Mutating a minibinder against a ribosomal subunit interface protein

The target was a ribosomal subunit interface protein from Bacteroidota, or possibly one domain of it: MEKFNLNIKYNKQNLALEVKEYLHHSHQRCKIEVFQDEKLLVSFNPDDHETLSVCQNPAQLDNKLVHLIADKIEEKIDLLG

The starting design was a three-helix minibinder of 80 residues: SEEAREAEQAEVRAHMIRSKKIIEKFIAKERPKLSPAQYSLLQSKLVSLQKEIDNPESPEAGEAVNSQAREALREIIAAQ

Predicted complex (target, then binder):
């Protein structure tokens, strides 16, 4: 498991997020989980196009914010090598 | 500072280059499945990315061009 922090500016607010990346995929856990204050906001799995697809969105974040988070994660990790 | 601004521009440029590559690979792989409108949209985003890569106006402008290109790609992937 790897972790890193992510700061996102959205609607004039700064969101301080923690990203957890798991090395092993399983049916019970999405590959990438995003937390704010230890609460799971959204999770992703990589797709066949070097992008992240939404796995779960328990915080019910709007799509624009979800996509911005995915973009920033994609910039920090190498999804397909 | 000038050093921080230069680093920010370089980072945004790298993001745009990566996005350009992802979109190009997607087109090469999925061309037969794209409508003329989808293909035209992605090509217009490649042009916008290349223009900003070649002649950057600001880190903020580059981020906007990059975000619009990635959003267009996501919408097309979702429509598949």
């Amino acid at each position: 498991m790897e972790k890193f922090n992510l700061n996102i500016k959205y609607n004039k607010q700064n969101l301080a997020l923690e990203v957890k990346e798991y090395l092993h995929h399983s049916h019970q856990r999405c590959k990438i989980e995003v937390f704010q204050d230890e609460k799971l906001l959204v999770s992703f799995n990589p797709d066949d196009h070097e992008t992240l697809s939404v796995c779960q969105n328990p915080a019910q974040l709007d799509n624009k914010l979800v996509h911005l988070i995915a973009d920033k994660i994609e910039e920090k990790i190498d999804l397909l090598g | 500072s000038e050093e921080a601004r230069e680093a920010e521009q370089a980072e945004v440029r790298a993001h745009m280059i990566r996005s350009k590559k992802i979109i190009e690979k997607f087109i090469a792989k999925e061309r037969p499945k794209l409508s003329p409108a989808q293909y035209s949209l992605l090509q217009s985003k490649l042009v916008s990315l290349q223009k900003e890569i070649d002649n950057p106006e600001s880190p903020e402008a580059g981020e906007a061009v990059n975000s619009q290109a990635r959003e267009a790609l996501r919408e097309i992937i979702a429509a598949q």

The site was an acidic patch of the target, with a loop carrying H49 and E50 beside a helix carrying H67, D71, E74 and E75. The binder's first helix met the loop and E75, while its third helix lay against the target helix and also reached H49. All structures and binding outcomes described here were predicted by computer, and none was measured.

Trial 1 made the mutation I77V in the binder's third helix, where the isoleucine rested against target H49. The predicted interface was less stable, and the starting design was kept. The variant could not be placed reliably on the target, so its contacts were unknown, but valine may have been too short to fill the space beside the histidine.

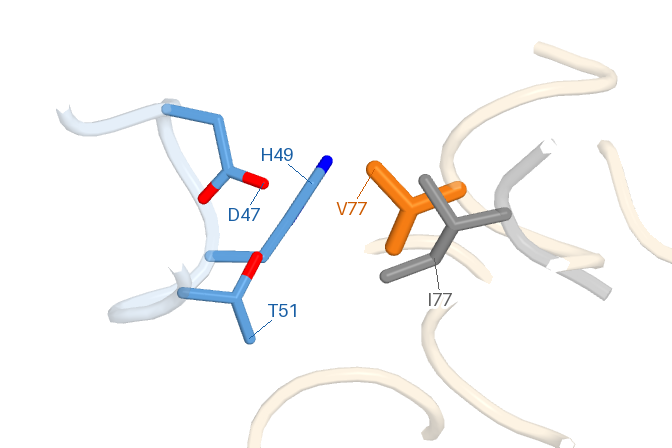
Binder I77V near target D47, H49 and T51, with the old side chain gray, the new one orange and target residues blue. The close-ups each come from a single predicted structure, whose polar contacts are dashed; some don't hold up in repeat predictions, and the text doesn't count them.

Trial 2 introduced E71Y, replacing a third-helix glutamate that touched and hydrogen-bonded to target H67. Compared with the starting design, it was predicted to bind better, and it became the best design so far. The tyrosine lay against H67 without the hydrogen bond. Binder R74 now bonded to H67 and touched target A70, and binder S67 bonded to target D71, while binder E63 and R70 lost contacts with target K72 and D71, respectively. An aromatic ring plausibly suited the histidine, and shedding a negative charge near an acidic surface may also have helped.

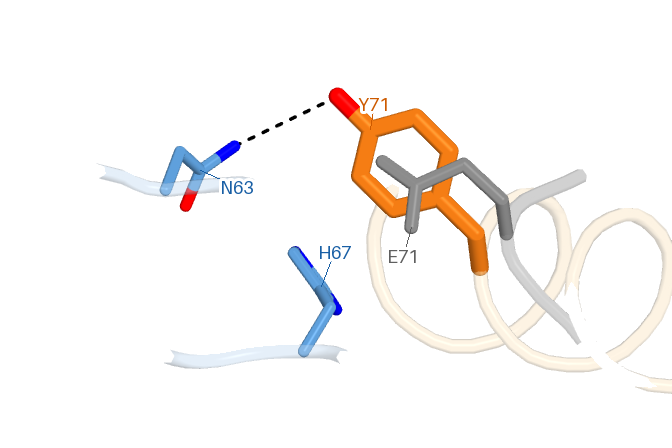
Binder E71Y with target N63 and H67.

Trial 3 combined H15N/R18K/R74K. In the first helix, H15 touched target E75, and R18 formed salt bridges with target E50 and D78. In the third, R74 contacted target H67 and A70 and paired with target D71 and E74. Together the mutations improved the predicted affinity, and all three were carried forward.

N15 stayed against E75, K18 hydrogen-bonded to the backbone of target E74 and I77, and K74 kept both salt bridges while touching target T51 and H67. Binder R70 also settled against E74, and binder S67 lost its bond to D71. The smaller side chains may have fitted better, but no single mutation could be credited.

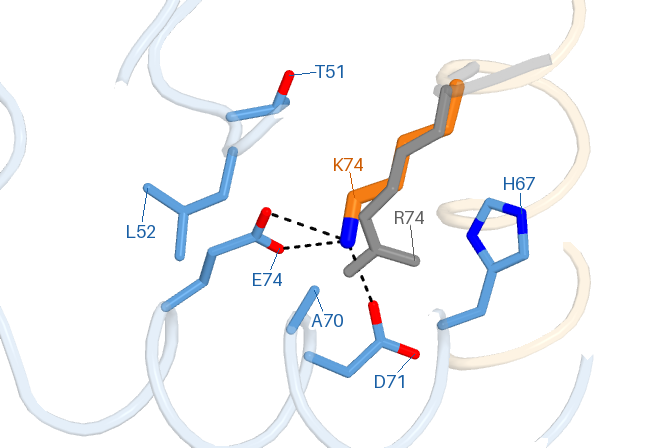
Binder R74K with target T51, L52, H67, A70, D71 and E74.

Trial 4 made K25R, at a first-helix lysine that formed a salt bridge with target E50. With this change the modelled interaction strengthened, and the variant became the best design so far. Arginine kept the salt bridge and also reached target L80, suggesting that its longer side chain added packing without sacrificing the charge pair.

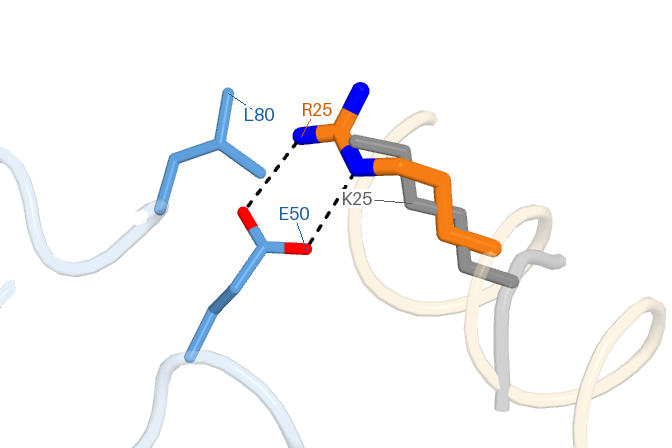
Binder K25R with target E50 and L80.

Trial 5 shortened a first-helix residue lying against target E50, with I22V. The predicted interface was about as stable as before, and the mutation was not kept. Valine still touched E50, and binder K29 gained a hydrogen bond to target H49. Isoleucine's extra carbon appeared dispensable here.

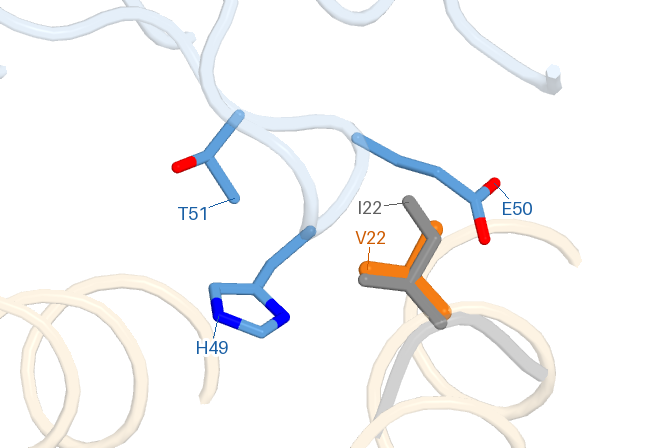
Binder I22V with target H49, E50 and T51.

Trial 6 introduced R70A in the third helix, where the arginine lay along target E74 and formed a salt bridge with it. Against the best design so far, the variant was predicted to bind far worse and was dropped. No dependable bound arrangement emerged. Alanine has neither the reach nor the charge to pair with E74, which probably accounted for the loss.

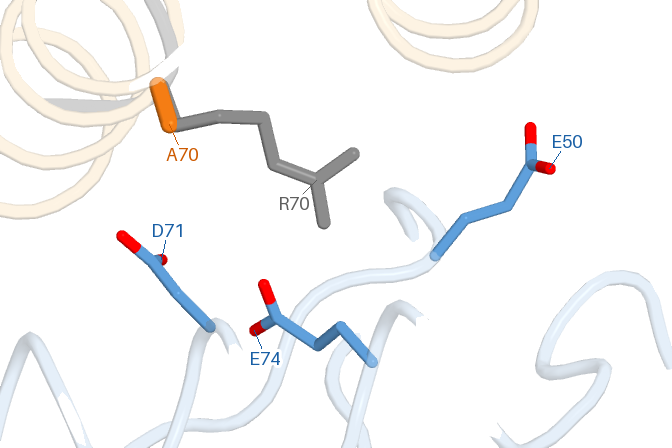
Binder R70A laid onto the earlier design's pose, with target E50, D71 and E74.

Trial 7 made K45R in the second helix, at a position with no lasting target contact. Predicted affinity was essentially conserved, and the lysine stayed. Arginine found no steady partner either, as might be expected away from the interface, although binder K29 again gained a hydrogen bond to target H49.

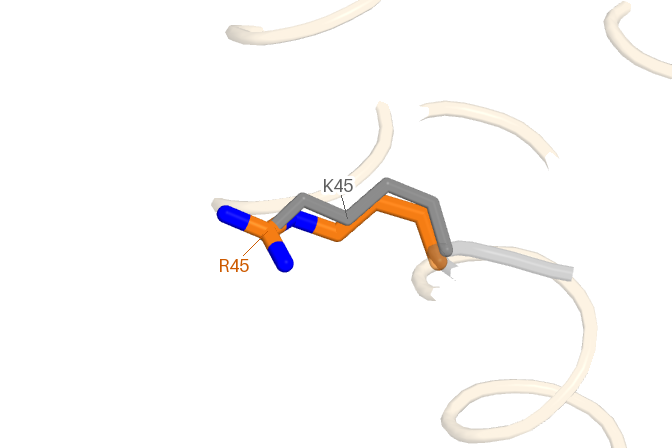
Binder K45R, with no target residue close enough to draw.

Trial 8 combined E8R/K21Q/Q43M, the first two in the first helix and the other in the second. None of the original residues consistently touched the target. The computed interaction persisted largely unaltered, and the set was not adopted. The replacements also stayed clear of the target, which probably explained why their changes in charge and polarity had little net effect.

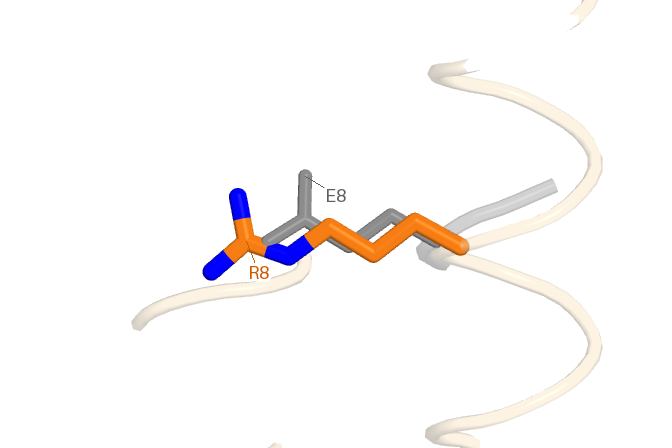
Binder E8R, with no target residue close enough to draw.

Trial 9 changed the first helix with N15Y/F26N/E30K. In the best design so far, N15 touched and hydrogen-bonded to target E75, while F26 and E30 both leaned on target H49. The modelled interface was far less stable, and the set was discarded. The variant had no trustworthy placement on the target. Disturbing the contacts with both E75 and H49 may have been responsible, but this trial could not divide the blame.

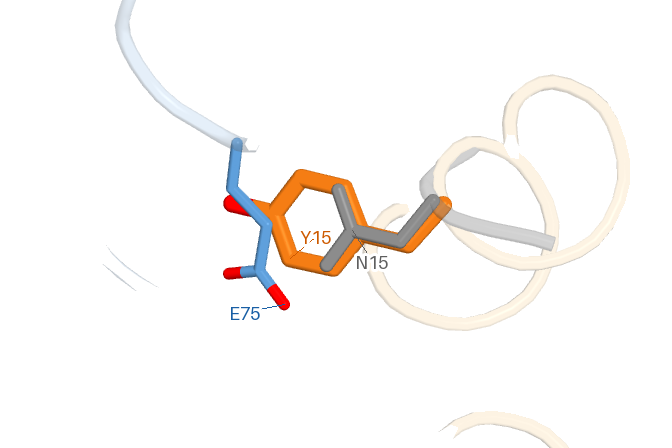
Binder N15Y with target E75.

Trial 10 introduced Q38E at a second-helix glutamine that had no regular partner on the target. It was predicted to bind about as well as the best design so far, which remained unchanged. The glutamate made no steady contact, and binder R25 lost touch with target L80. An added negative charge seemed tolerable this far from the acidic site.

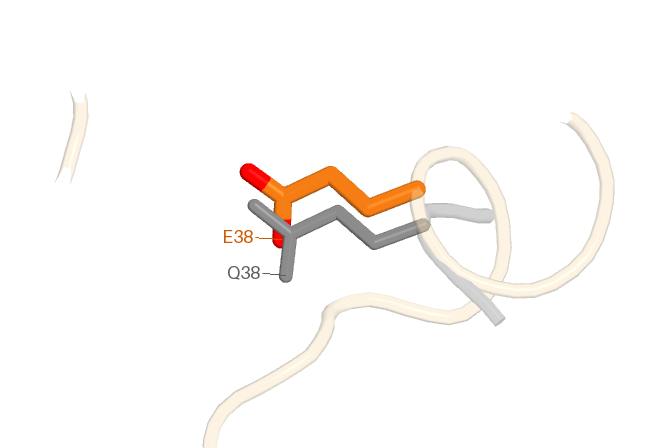
Binder Q38E, with no target residue close enough to draw.

Trial 11 made V65I, enlarging a third-helix residue that did not steadily engage the target. The expected affinity was about the same, and valine was retained. Isoleucine did not engage the target either, so its extra bulk presumably added nothing to the interface.

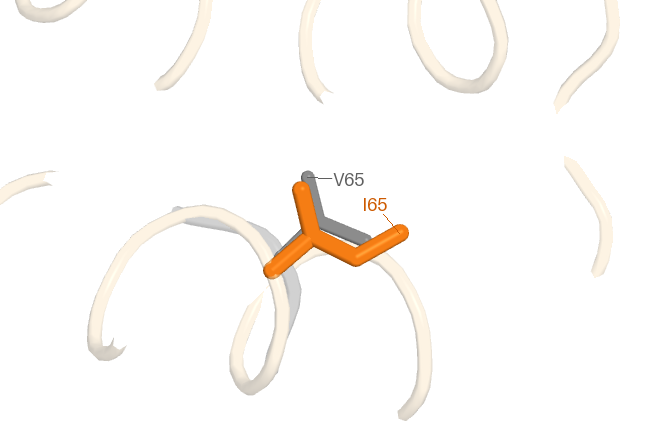
Binder V65I, with no target residue close enough to draw.

Trial 12 returned to the binder arginine paired with target E74, this time with R70Q. The predicted interaction weakened sharply, and the mutation was rejected. As with alanine, the binder could not be positioned with confidence. Glutamine is fairly long and can donate hydrogen bonds, so the result suggested that polarity alone was insufficient and that arginine's charge or full reach mattered.

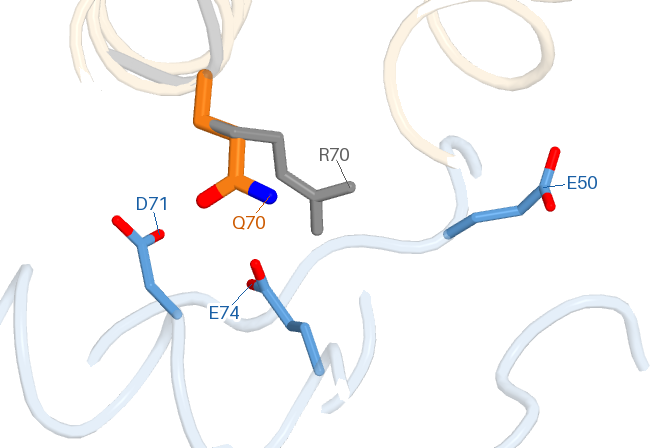
Binder R70Q laid onto the earlier design's pose, with target E50, D71 and E74.

Trial 13 introduced R25I, replacing the first-helix arginine that paired with target E50 and touched target L80. The computed interface was much less stable, so arginine stayed. Isoleucine made no lasting contact with the target. Lysine and arginine had both formed the salt bridge, so this position appeared to need a long, positive side chain, even with a leucine nearby.

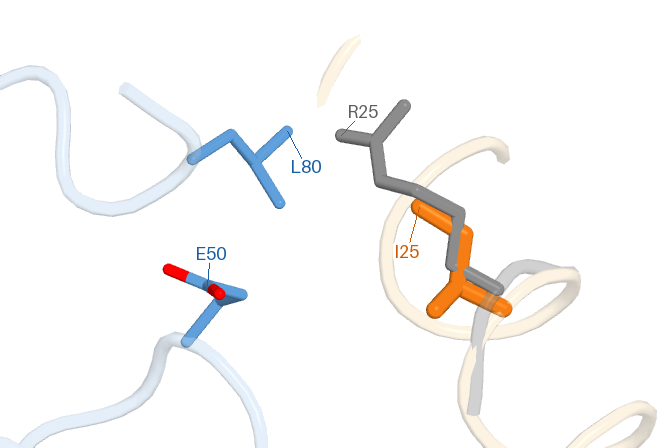
Binder R25I with target E50 and L80.

Trial 14 made I22L, moving the branch point of the binder side chain that rested on target E50. It was predicted to bind worse than the best design so far and was set aside. Leucine touched target E50 and T51, binder K29 bonded to target H49, and binder R70 gained packing and a salt bridge with target D71. These added contacts did not explain the decline. Since valine had been tolerated, the position may have preferred a side chain that branches close to the backbone.

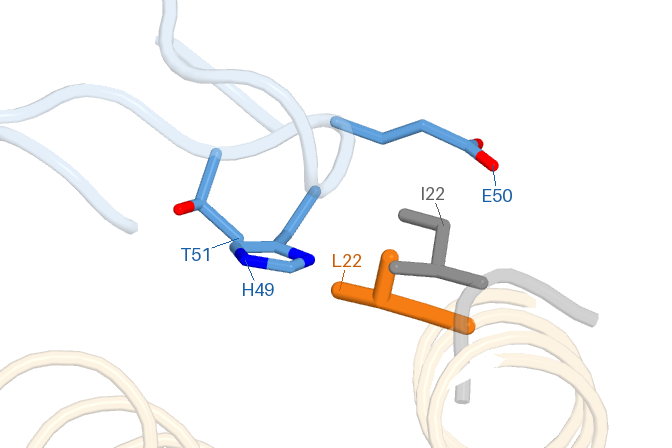
Binder I22L with target H49, E50 and T51.

Trial 15 placed S58P in a binder loop, where the serine had no persistent target contact. The modelled affinity was roughly conserved, and the mutation was not carried forward. Proline also remained out of contact, and the loop apparently accommodated its more rigid backbone.

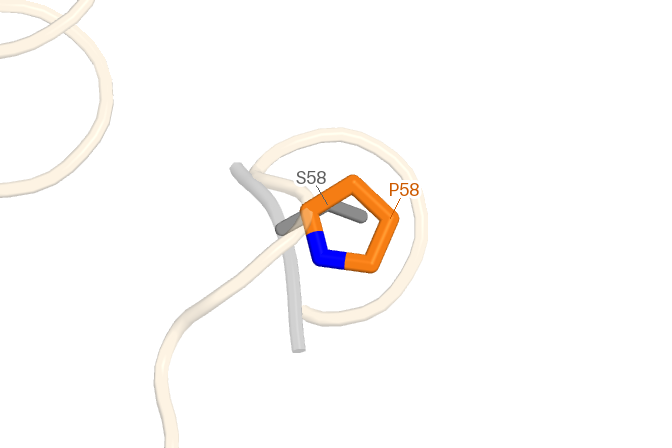
Binder S58P, with no target residue close enough to draw.

Trial 16 introduced E30Y at a first-helix glutamate that lay against target H49. The predicted interaction weakened, and glutamate was kept. Tyrosine still touched H49, but neighbouring binder K29 lost its hydrogen bond to the backbone of target D48. The bulky ring may have disturbed the fit along this loop, unlike the same substitution at binder position 71 beside a different histidine.

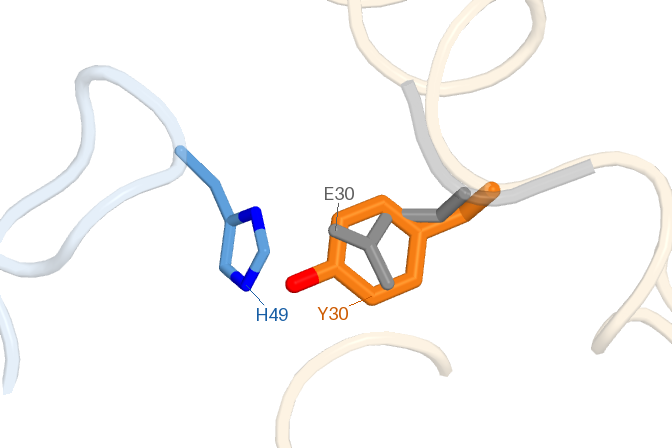
Binder E30Y with target H49.

Trial 17 made N15Y alone, replacing the binder asparagine that touched and hydrogen-bonded to target E75. The interface was predicted to be far less stable, and the mutation was dropped. Tyrosine remained against E75 but lacked the hydrogen bond, and binder R25 lost contact with target L80. A compact polar residue probably fitted better here. This mutation alone could have produced a loss like that in trial 9, though that did not clear the other two.

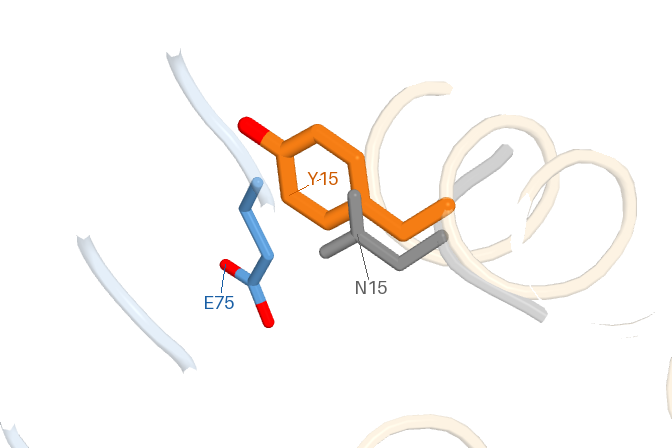
Binder N15Y with target E75.

Trial 18 introduced F26L, at the first-helix phenylalanine resting on target H49. Relative to the best design so far, its computed binding was worse, so phenylalanine stayed. Leucine still touched H49 and binder I77 gained a contact with target T51, while binder R25 slipped off target L80. A flat aromatic ring plausibly offered the histidine a better surface than a branched aliphatic chain.

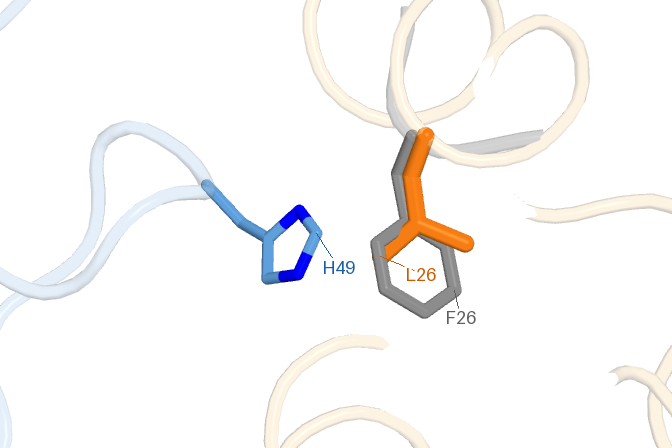
Binder F26L with target H49.

Trial 19 made I77A, at the binder's third-helix isoleucine beside target H49. Predicted affinity was reduced, and the mutation was not kept. Alanine still touched H49, but binder R25 lost its contact with target L80. Together with the valine result, this suggested that isoleucine's full bulk was useful here.

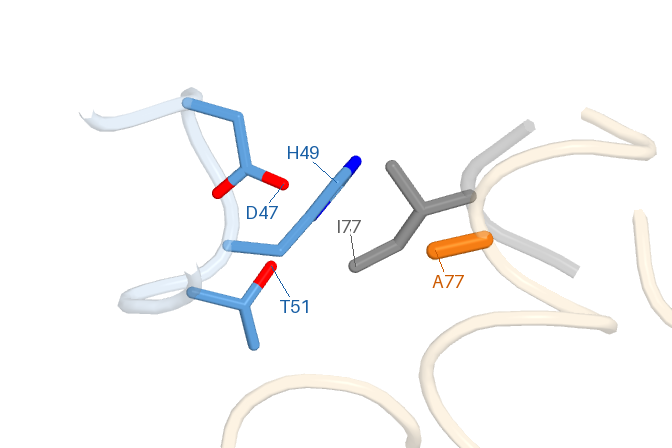
Binder I77A with target D47, H49 and T51.

The best design overall came from trial 4 and carried H15N/R18K/K25R/E71Y/R74K. It was predicted to bind far better than the starting design, and its interface was modelled with confidence.

Its sequence was: SEEAREAEQAEVRANMIKSKKIIERFIAKERPKLSPAQYSLLQSKLVSLQKEIDNPESPEAGEAVNSQARYALKEIIAAQ

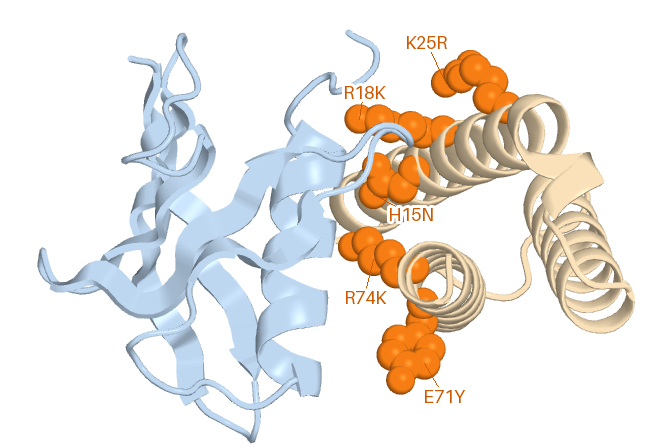
The whole final complex, with the target pale blue, the binder pale orange and side chains that differ from the start shown as orange spheres.

For this target, the predictions favored long, positive side chains placed directly opposite its acids: binder R25 at target E50, binder R70 at target E74, and binder K74 between target D71 and E74. They also favored a small hydrogen-bonding residue, binder N15, beside target E75. Binder K18 and K29 added bonds to the target backbone, although K29 was never mutated, and K18 and K74 were only introduced as part of a group.

Around the target's histidines, the predictions favored well-fitted packing: binder Y71 against H67, and the aromatic F26, bulky I77 and original E30 of the binder around H49. Binder position 22 accepted isoleucine or valine. The changes to avoid were uncharged replacements at binder positions 25 and 70 and tyrosine at 15, which were the costliest, followed by leucine at 22 or 26, tyrosine at 30 and smaller residues at 77. Mutations away from the interface made little difference to predicted binding.